Antibody Fv variants against a MazG-like protein

The target is an NTP pyrophosphohydrolase MazG-like domain-containing protein from unclassified Chloroflexota.

Target sequence: MTIREAQADLRQFLDERGWFPTDTEERYYTMLHAMEELGELARVITHLESRRAKIQAQRNDVVLQHEDLILELGDVFCHVLKLAEAYGVSTEESFQRTMAKNRAKYPLDKFKDLNLE

Starting Fv, numbered sequentially along each chain: VH: EVQLLESGGGLVQPGGSLRLSCGASGFFLFASAISWVRQAPQKGLEWVSGIIVFVGKTNYADSVKGRFTISRDNSRNTVYLQMNSLRAEDTAIYYCAKLYRERFGPGGHSPFDPWGQGTLVTVSS VL: DIVMTQSPDSLAVSLGERATINCKSSQSLYLERRKDNALAWYQQKPGQPPKVLISWASTRISGVPDRFSGSGSGTDFTLTINSLQAEDVAVYFCQQTYEKPRTFGQGTRLEIK

This is the structural model for those sequences.
């Protein structure tokens, strides 16, 4: 599945349920929801790193925390795709342009020392 | 833990002013829509004012429009309600409340959750 | 503004029995785009702020016990508490979330008989 296909799949899911934002205020709420979802991902990561440091849980507990990470990452990604759809942006194109910019700024095959800023 | 806490209530004479504060812990108000809702013993619950904190877009009930101003200070993670020209009928417990997040819904039809503990405003001679 | 009217104003129900609270709106709360009704229920225990129980007329908020259920559509809605518990003593409010300003019912006080 490509990023373009994932974005289209999400758009269809939203349209089928009447969940696609249709005005400026609903697009603001979409952005608020995306920010909240990123906060939830941060909470999950914090709990996961605390458990690993303490070595307190059985392996099953670690696996269950990893499932929470998978789901929260998916939720963040879906909200980014929803924002992109709300503003007519191809997320795949946005990624491609960003990577082209990054490769130009940080070329691998130069003699430069990349440990500087 | 996600919590809201109101402060700034008290006794004031008619025509006076008060500023209420709503502080948040465990989350950023910047990423929230916050409302003030008041509860009088004989009038129940009444929505007063709301703000989409990120953009600063505000709305007011007709009963308070022109007298009350909702505002934010993102650096202090706080929303304010400036209440001017207070009247006896403004006497109530004032709650701040967060618009409940629907995971994928458009957000325009959500209830409030959580609510703060409330702060009492008494307007009396 | 949409007027929300609850009935009864108060009721007393024996432990383990069913409590039923009605809410009527002055206009339909049905949203064609969502194919659902913009109606919420809140519980307010003595000395506490309101706490949401149900959104979209019948959807329980996470952590709300199964004994709470909502039903109805259009202008007529019902909150049902099956097998009443002592901790359910509270005032219950309906709220329309259809349009601004959000408006609330006058409340229904529930007591143990």
């Amino acid at each position: 599945m490509t990023i373009r296909e994932a974005q289209a799949d999400l758009r269809q899911f939203l349209d089928e349920r009447g969940w696609f934002p249709t005005d400026t205020e609903e697009r603001y709420y979409t952005m608020l929801h995306a920010m909240e979802e990123l906060g939830e991902l941060a909470r999950v990561i914090t709990h996961l790193e605390s458990r690993r440091a303490k070595i307190q849980a059985q392996r099953n507990d670690v696996v269950l925390q990893h499932e929470d990470l998978i789901l929260e990452l998916g939720d963040v990604f879906c909200h980014v795709l929803k924002l992109a759809e709300a503003y007519g942006v191809s997320t795949e194109e946005s990624f491609q342009r960003t990577m082209a910019k990054n490769r130009a700024k940080y070329p691998l095959d130069k003699f430069k020392d990349l440990n500087l800023e | 833990e996600v919590q809201l806490l109101e402060s700034g209530g008290g006794l004031v004479q008619p025509g006076g002013s008060l500023r209420l504060s709503c502080g948040a812990s465990g989350f950023f108000l910047f990423a929230s829509a916050i409302s003030w809702v008041r509860q009088a013993p004989q009038k129940g619950l009444e929505w007063v004012s709301g703000i989409i904190v990120f953009v600063g877009k505000t709305n007011y009930a007709d009963s308070v429009k022109g007298r009350f101003t909702i505002s934010r200070d993102n650096s202090r993670n706080t929303v304010y309600l400036q209440m001017n020209s207070l009247r006896a009928e403004d006497t109530a417990i004032y709650y701040c409340a967060k618009l409940y997040r629907e995971r994928f819904g458009p957000g325009g039809h959500s209830p409030f959750d959580p609510w703060g503990q409330g702060t009492l405003v008494t307007v009396s001679s | 503004d949409i007027v929300m009217t609850q009935s009864p104003d108060s009721l007393a129900v024996s432990l383990g029995e069913r409590a039923t609270i009605n809410c009527k709106s002055s206009q339909s709360l049905y949203l064609e785009r969502r194919k659902d009704n913009a109606l919420a229920w809140y519980q307010q225990k003595p000395g506490q702020p309101p706490k949401v129980l149900i959104s979209w007329a019948s959807t329980r908020i996470s952590g709300v016990p199964d004994r709470f259920s909502g039903s109805g559509s259009g202008t007529d809605f019902t909150l049902t508490i099956n097998s009443l518990q002592a901790e359910d003593v509270a005032v219950y409010f309906c709220q329309q979330t259809y349009e601004k300003p959000r408006t609330f019912g006058q409340g229904t006080r529930l007591e143990i008989k």

All structures and changes in binding described here come from computation, not measurement.

Where heavy-chain I52F and light-chain R33S are made, predicted affinity falls steeply. In the starting design, heavy-chain I52 rests against target E25, Y28 and Y29, while light-chain R33 hydrogen-bonds to target G18 and T22 and forms a salt bridge with E26. The variant cannot be placed reliably on the target, so its contacts are unknown. The starting Fv remains the working design.

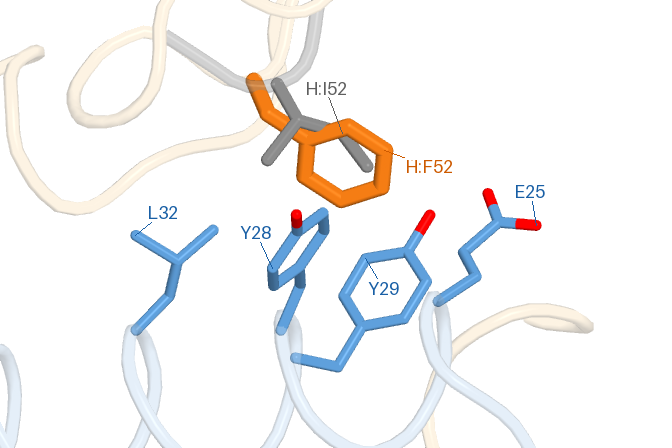
Heavy-chain I52F near target E25, Y28, Y29 and L32, with the old side chain gray, the new one orange and target residues blue. Each close-up shows one of several predicted models, with close polar atoms joined by dashes; the description keeps to bonds found in a majority of the models.

Modelled binding by the heavy-chain F30N/F54Y/V55T/E102Y variant trails that of the working design. N30 only grazes target M35, which F30 packed against, and Y54 trades target L32 for M35. T55 keeps the contact with target Y28, but position 102 loses its backbone hydrogen bond to target H33. Added polarity may suit the hydrophobic methionine and leucine patch poorly.

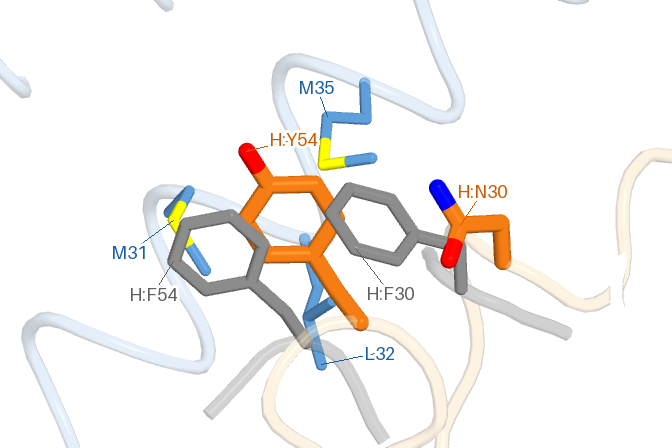
Heavy-chain F54Y and F30N beside target M31, L32 and M35.

Engineered into the working design, heavy-chain I52V/R103K is predicted to loosen binding. The smaller V52 touches target L32 instead of E25, Y28 and Y29. K103 keeps arginine's salt bridge to target D75 and backbone hydrogen bond to H79, but loses the bridge to E37. This pair alone cannot show which loss matters.

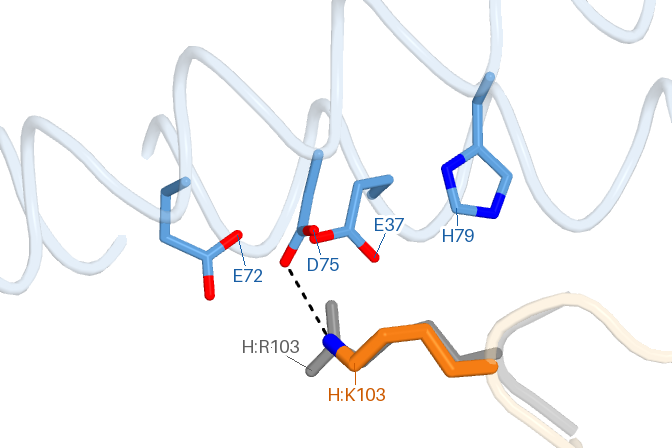
Heavy-chain R103K with target E37, E72, D75 and H79.

Taken as a pair, heavy-chain G105L/G107D appears to disfavor binding in the model. L105 leans on target W19 but gives up glycine's backbone hydrogen bond to K82. D107 presses on target H33, which glycine only brushed, and heavy-chain W-free position 104, a phenylalanine, loses target H79. Adding side chains here may distort the CDR-H3 loop.

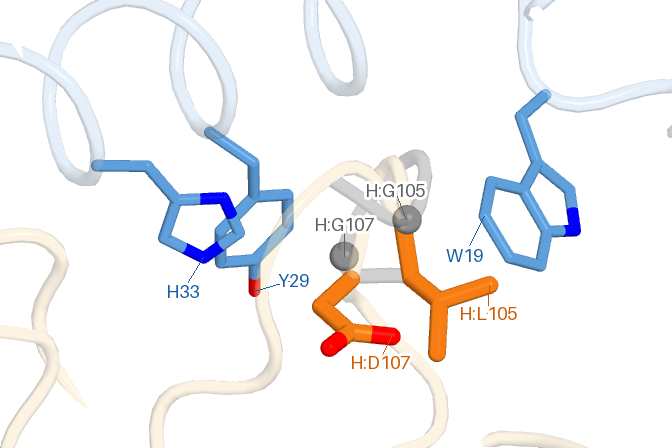
Heavy-chain G105L/G107D near target W19, Y29 and H33.

Where heavy-chain F104W/G108S is made, predicted affinity climbs. W104 retains phenylalanine's contacts with target W19, C78 and H79 and the backbone hydrogen bond to K82, though it no longer reaches L14. Glycine 108 scarcely met target Y29, whereas serine hydrogen-bonds to target E26. The larger ring, the new bond or both could be responsible. This variant becomes the working design.

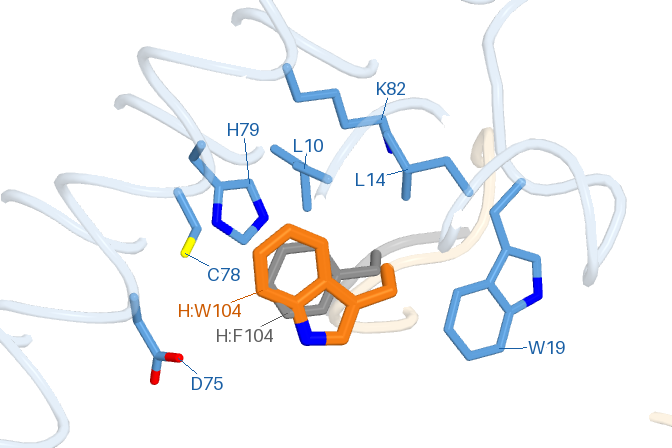
Heavy-chain F104W among target L10, L14, W19, C78, H79 and K82.

Computed binding by the heavy-chain S32Y/S108Q variant falls short of the working design's. Y32 gains a hydrogen bond to target E36, which serine hardly touched, while Q108 stays against target E26 without bonding to it. The salt bridges from heavy-chain K98 to target E36 and from heavy-chain R101 to target E37 disappear, so the tyrosine may displace better partners for these acids.

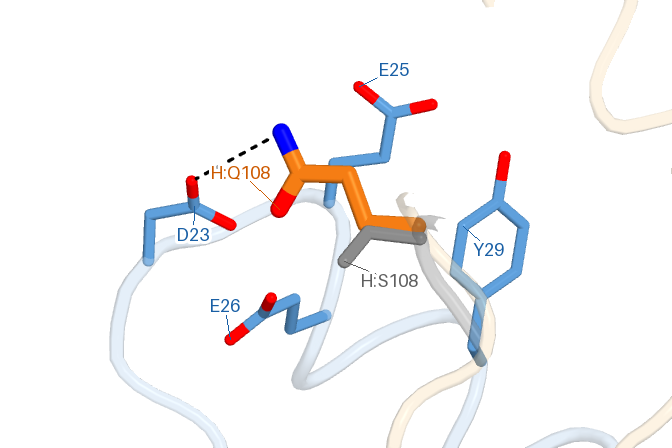
Heavy-chain S108Q with target D23, E25, E26 and Y29.

Introduced into the working design, heavy-chain K98H with light-chain R33K weakens predicted binding. Light-chain K33 preserves arginine's links to target T22 and E26 and adds a hydrogen bond to the F20 backbone. Heavy-chain H98, shorter than lysine and mostly uncharged, loses the salt bridge to target E36, making it the likelier cause.

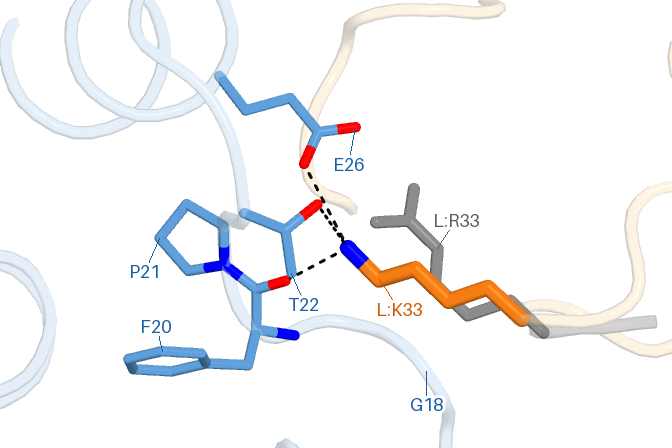
Light-chain R33K beside target G18, F20, P21, T22 and E26.

Taken together, heavy-chain A31L/R101L/E102Y and light-chain R33Q are predicted to disfavor binding. Heavy-chain L31 still meets target M35, and Y102 gains a backbone hydrogen bond to target H33. However, heavy-chain L101 cannot replace arginine's salt bridges to target E36 and E37, and light-chain Q33 loses the bridge to target E26. Removing positive charge from so acidic an interface probably accounts for the decline.

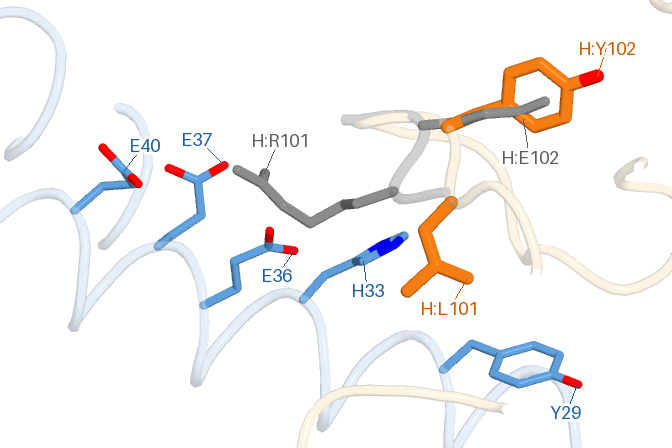
Heavy-chain R101L/E102Y with target Y29, H33, E36, E37 and E40.

With heavy-chain G105S/G107F in place, modelled affinity slips. The backbone hydrogen bond at position 105 moves from target K82 to H33, and F107, despite its size, only skims target Y29, much as glycine did. Heavy-chain R101 also loses target H33 and its bridge to E36, again suggesting a disturbed loop.

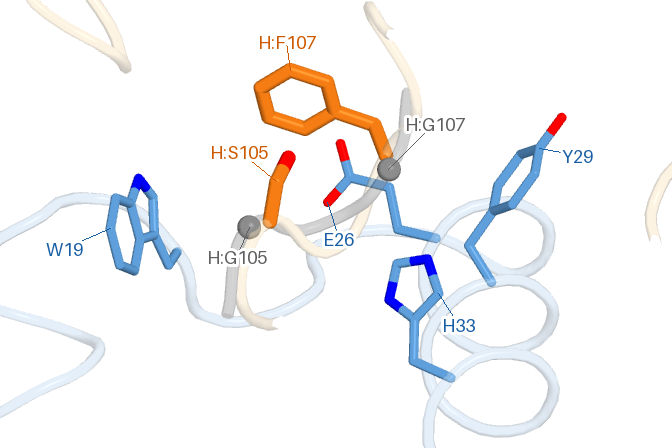
Heavy-chain G105S/G107F near target W19, E26, Y29 and H33.

Predicted binding by the heavy-chain F54W/R103K variant surpasses that of the working design. F54 covered target M31 and L32; W54 extends across Y28 and M35 as well and hydrogen-bonds to the Y28 backbone. K103 again keeps the bridge to target D75 and loses the one to E37. Tryptophan's broad ring and NH donor offer a plausible explanation, although neither mutation is tested alone. Both are carried forward.

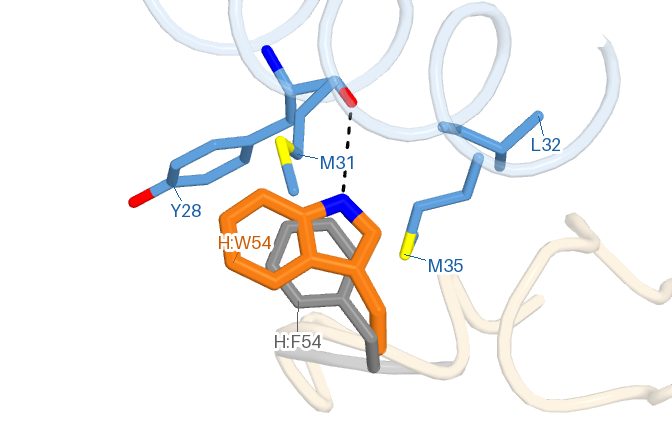
Heavy-chain F54W against target Y28, M31, L32 and M35.

Built into the working design, heavy-chain A31M/R101N/E102Q with light-chain R33Y is expected to loosen binding. Heavy-chain M31 keeps alanine's contact with target M35, while Q102 loses a marginal one with target H33. Heavy-chain N101 offers a hydrogen bond to target E36 in place of salt bridges to E36 and E37. Light-chain Y33 holds target G18 but loses T22 and E26. Neutral side chains again seem poor substitutes for these arginines.

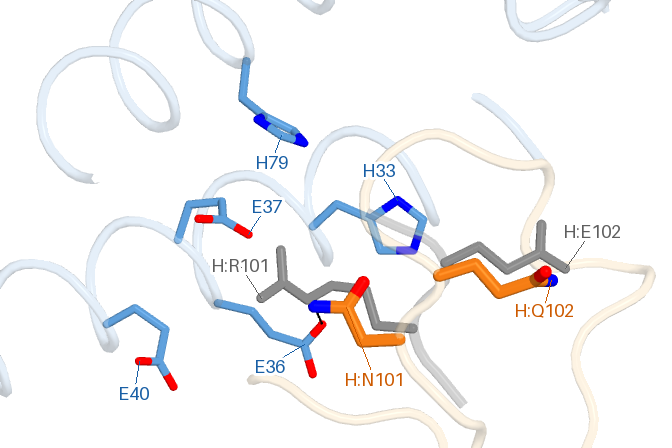
Heavy-chain R101N/E102Q with target H33, E36, E37, E40 and H79.

As a pair, heavy-chain G105V and light-chain R34F appear binding-neutral in the model. V105 settles on target W19, which glycine only grazed, and F34 covers target G18 and W19 as arginine did. Heavy-chain K57 and S108 lose packing against target Y28 and E26, respectively, perhaps offsetting the gain. The working design is unchanged.

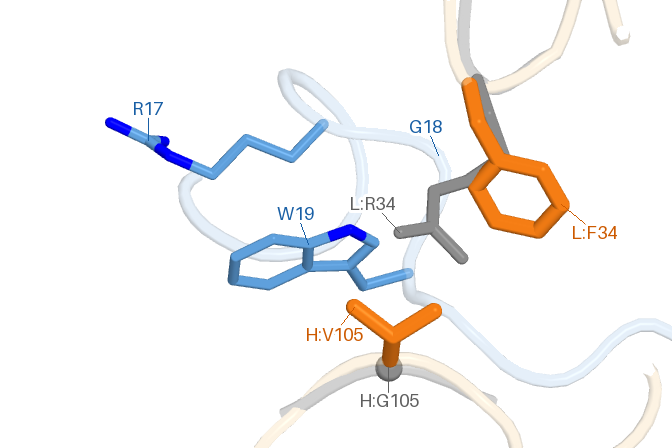
Light-chain R34F and heavy-chain G105V beside target R17, G18 and W19.

Where heavy-chain A33T/E102D is made, computed affinity drops sharply. T33 presses on target Y29, which alanine hardly reached, and D102 loses glutamate's faint contact with target H33. Heavy-chain W54 loses its hydrogen bond to target Y28, and heavy-chain K57 loses contact with the same residue. Threonine may crowd this helix, but the contacts do not fully explain so large a loss.

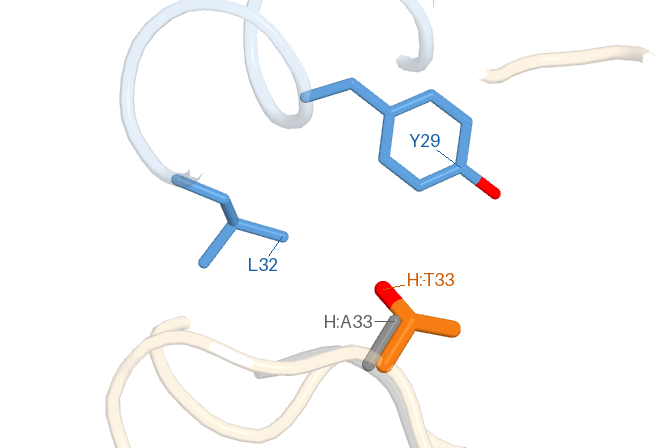
Heavy-chain A33T near target Y29 and L32.

Modelled binding by the variant combining heavy-chain G105V/S108W and light-chain R34F/D36K exceeds that of the working design. V105 and F34 again lie against target W19. W108 exchanges serine's hydrogen bond to target E26 for packing against Y29, while light-chain position 36 has no stable contact before or after. Because G105V with R34F was neutral, the gain seems to need S108W, D36K or both, perhaps through aromatic packing or longer-range attraction to the acidic site. All four mutations enter the working design.

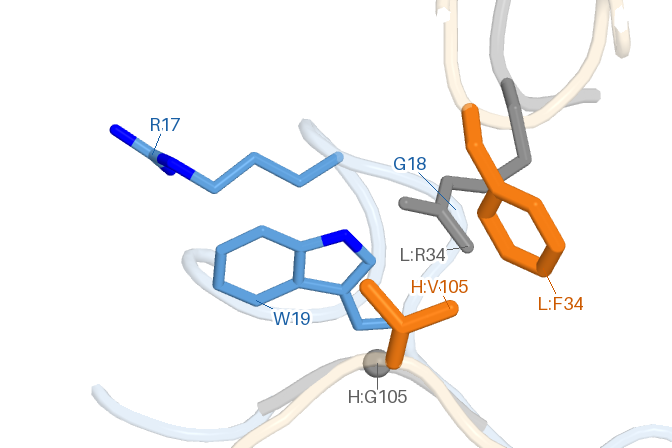
Light-chain R34F and heavy-chain G105V with target R17, G18 and W19.

Added to the working design, heavy-chain F30S/W54Y loosens predicted binding. S30 is left with only a glancing contact where phenylalanine packed against target M35. Y54 keeps target M31 and M35 but loses L32 and Y28, including the backbone hydrogen bond. This patch seems to prefer broad hydrophobic cover.

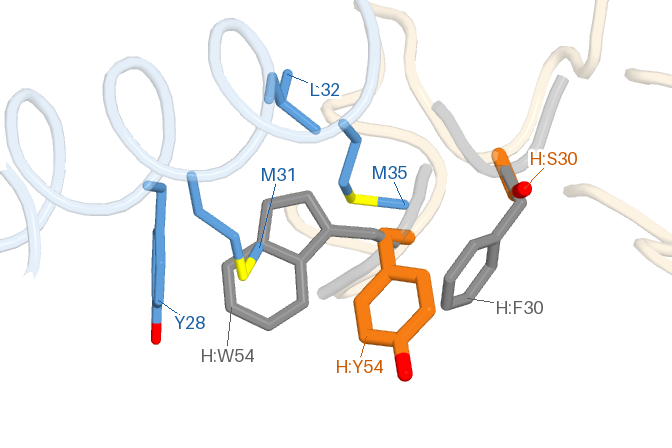
Heavy-chain W54Y and F30S beside target Y28, M31, L32 and M35.

Taken together, the heavy-chain mutations I52N/W104I appear to disfavor binding strongly in the model. In the working design, I52 touches target Y29, and W104 sits among target L10, L14, W19, C78, H79 and K82. No trustworthy arrangement emerges for the variant, so a penalty for polarity at 52 or an underfilled pocket at 104 remains conjecture.

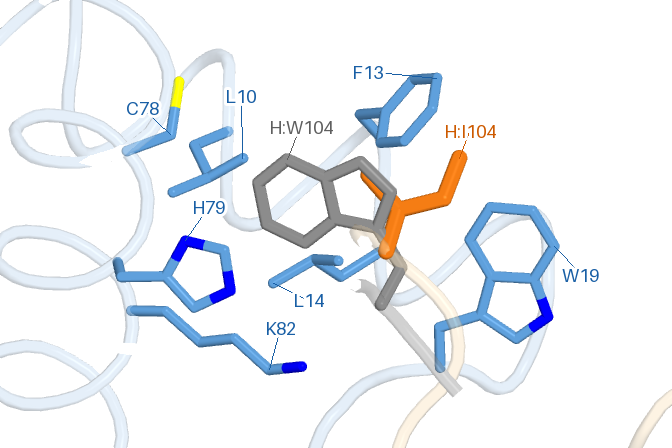
Heavy-chain W104I among target L10, F13, L14, W19, C78, H79 and K82.

Where heavy-chain G107R and light-chain R33I are made, predicted affinity plunges. R107 forms a salt bridge with target E26, which glycine only brushed. Light-chain I33 still touches target G18 but loses arginine's bridge to E26 and its hydrogen bonds to the G18 and F20 backbone. The new bridge apparently cannot make up for losing those bonds, glycine's flexibility or both.

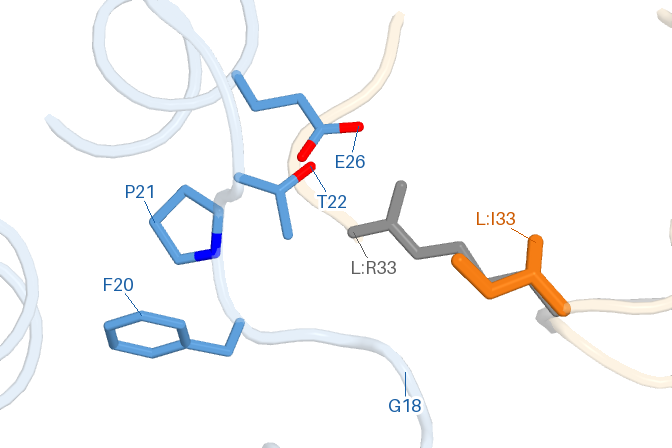
Light-chain R33I near target G18, F20, P21, T22 and E26.

The best design overall carries heavy-chain F54W/R103K/F104W/G105V/G108W and light-chain R34F/D36K. It is predicted to bind far better than the starting Fv, and its interface is modelled with confidence.

Final Fv: VH: EVQLLESGGGLVQPGGSLRLSCGASGFFLFASAISWVRQAPQKGLEWVSGIIVWVGKTNYADSVKGRFTISRDNSRNTVYLQMNSLRAEDTAIYYCAKLYREKWVPGWHSPFDPWGQGTLVTVSS VL: DIVMTQSPDSLAVSLGERATINCKSSQSLYLERFKKNALAWYQQKPGQPPKVLISWASTRISGVPDRFSGSGSGTDFTLTINSLQAEDVAVYFCQQTYEKPRTFGQGTRLEIK

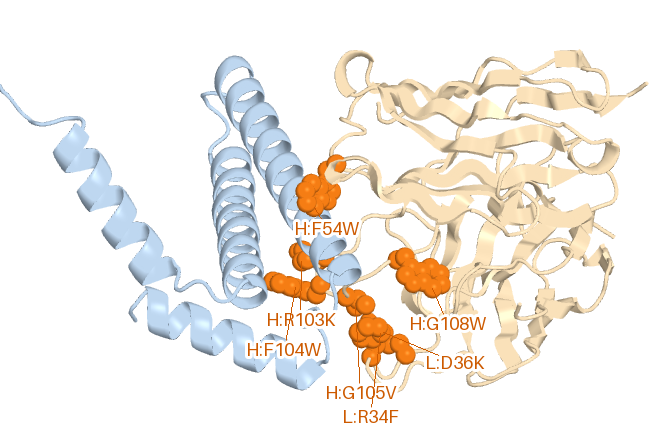
The final complex, with the target pale blue, the binder pale orange and side chains that differ from the start as orange spheres.

The predictions favor large aromatic side chains on this target's hydrophobic surfaces, though mutations made in groups leave each positional preference an inference. Heavy-chain W54 spans target Y28, M31, L32 and M35, flanked by heavy-chain F30 and I52. Heavy-chain W104 fills the pocket around target W19, C78 and H79, and heavy-chain W108 covers target Y29. Heavy-chain V105 and light-chain F34 are tolerated beside target W19.

The predictions also favor positive charge opposite the target's acids: heavy-chain K98, R101 and K103 pair with target E36, E37 and D75, and light-chain R33 and K100 with target E26 and E25. They argue against neutral replacements for heavy-chain K98, heavy-chain R101 or light-chain R33, and against small polar residues at heavy-chain 30. Every variant that alters heavy-chain I52, E102 or G107 also has weaker predicted binding, even when it gains a new contact.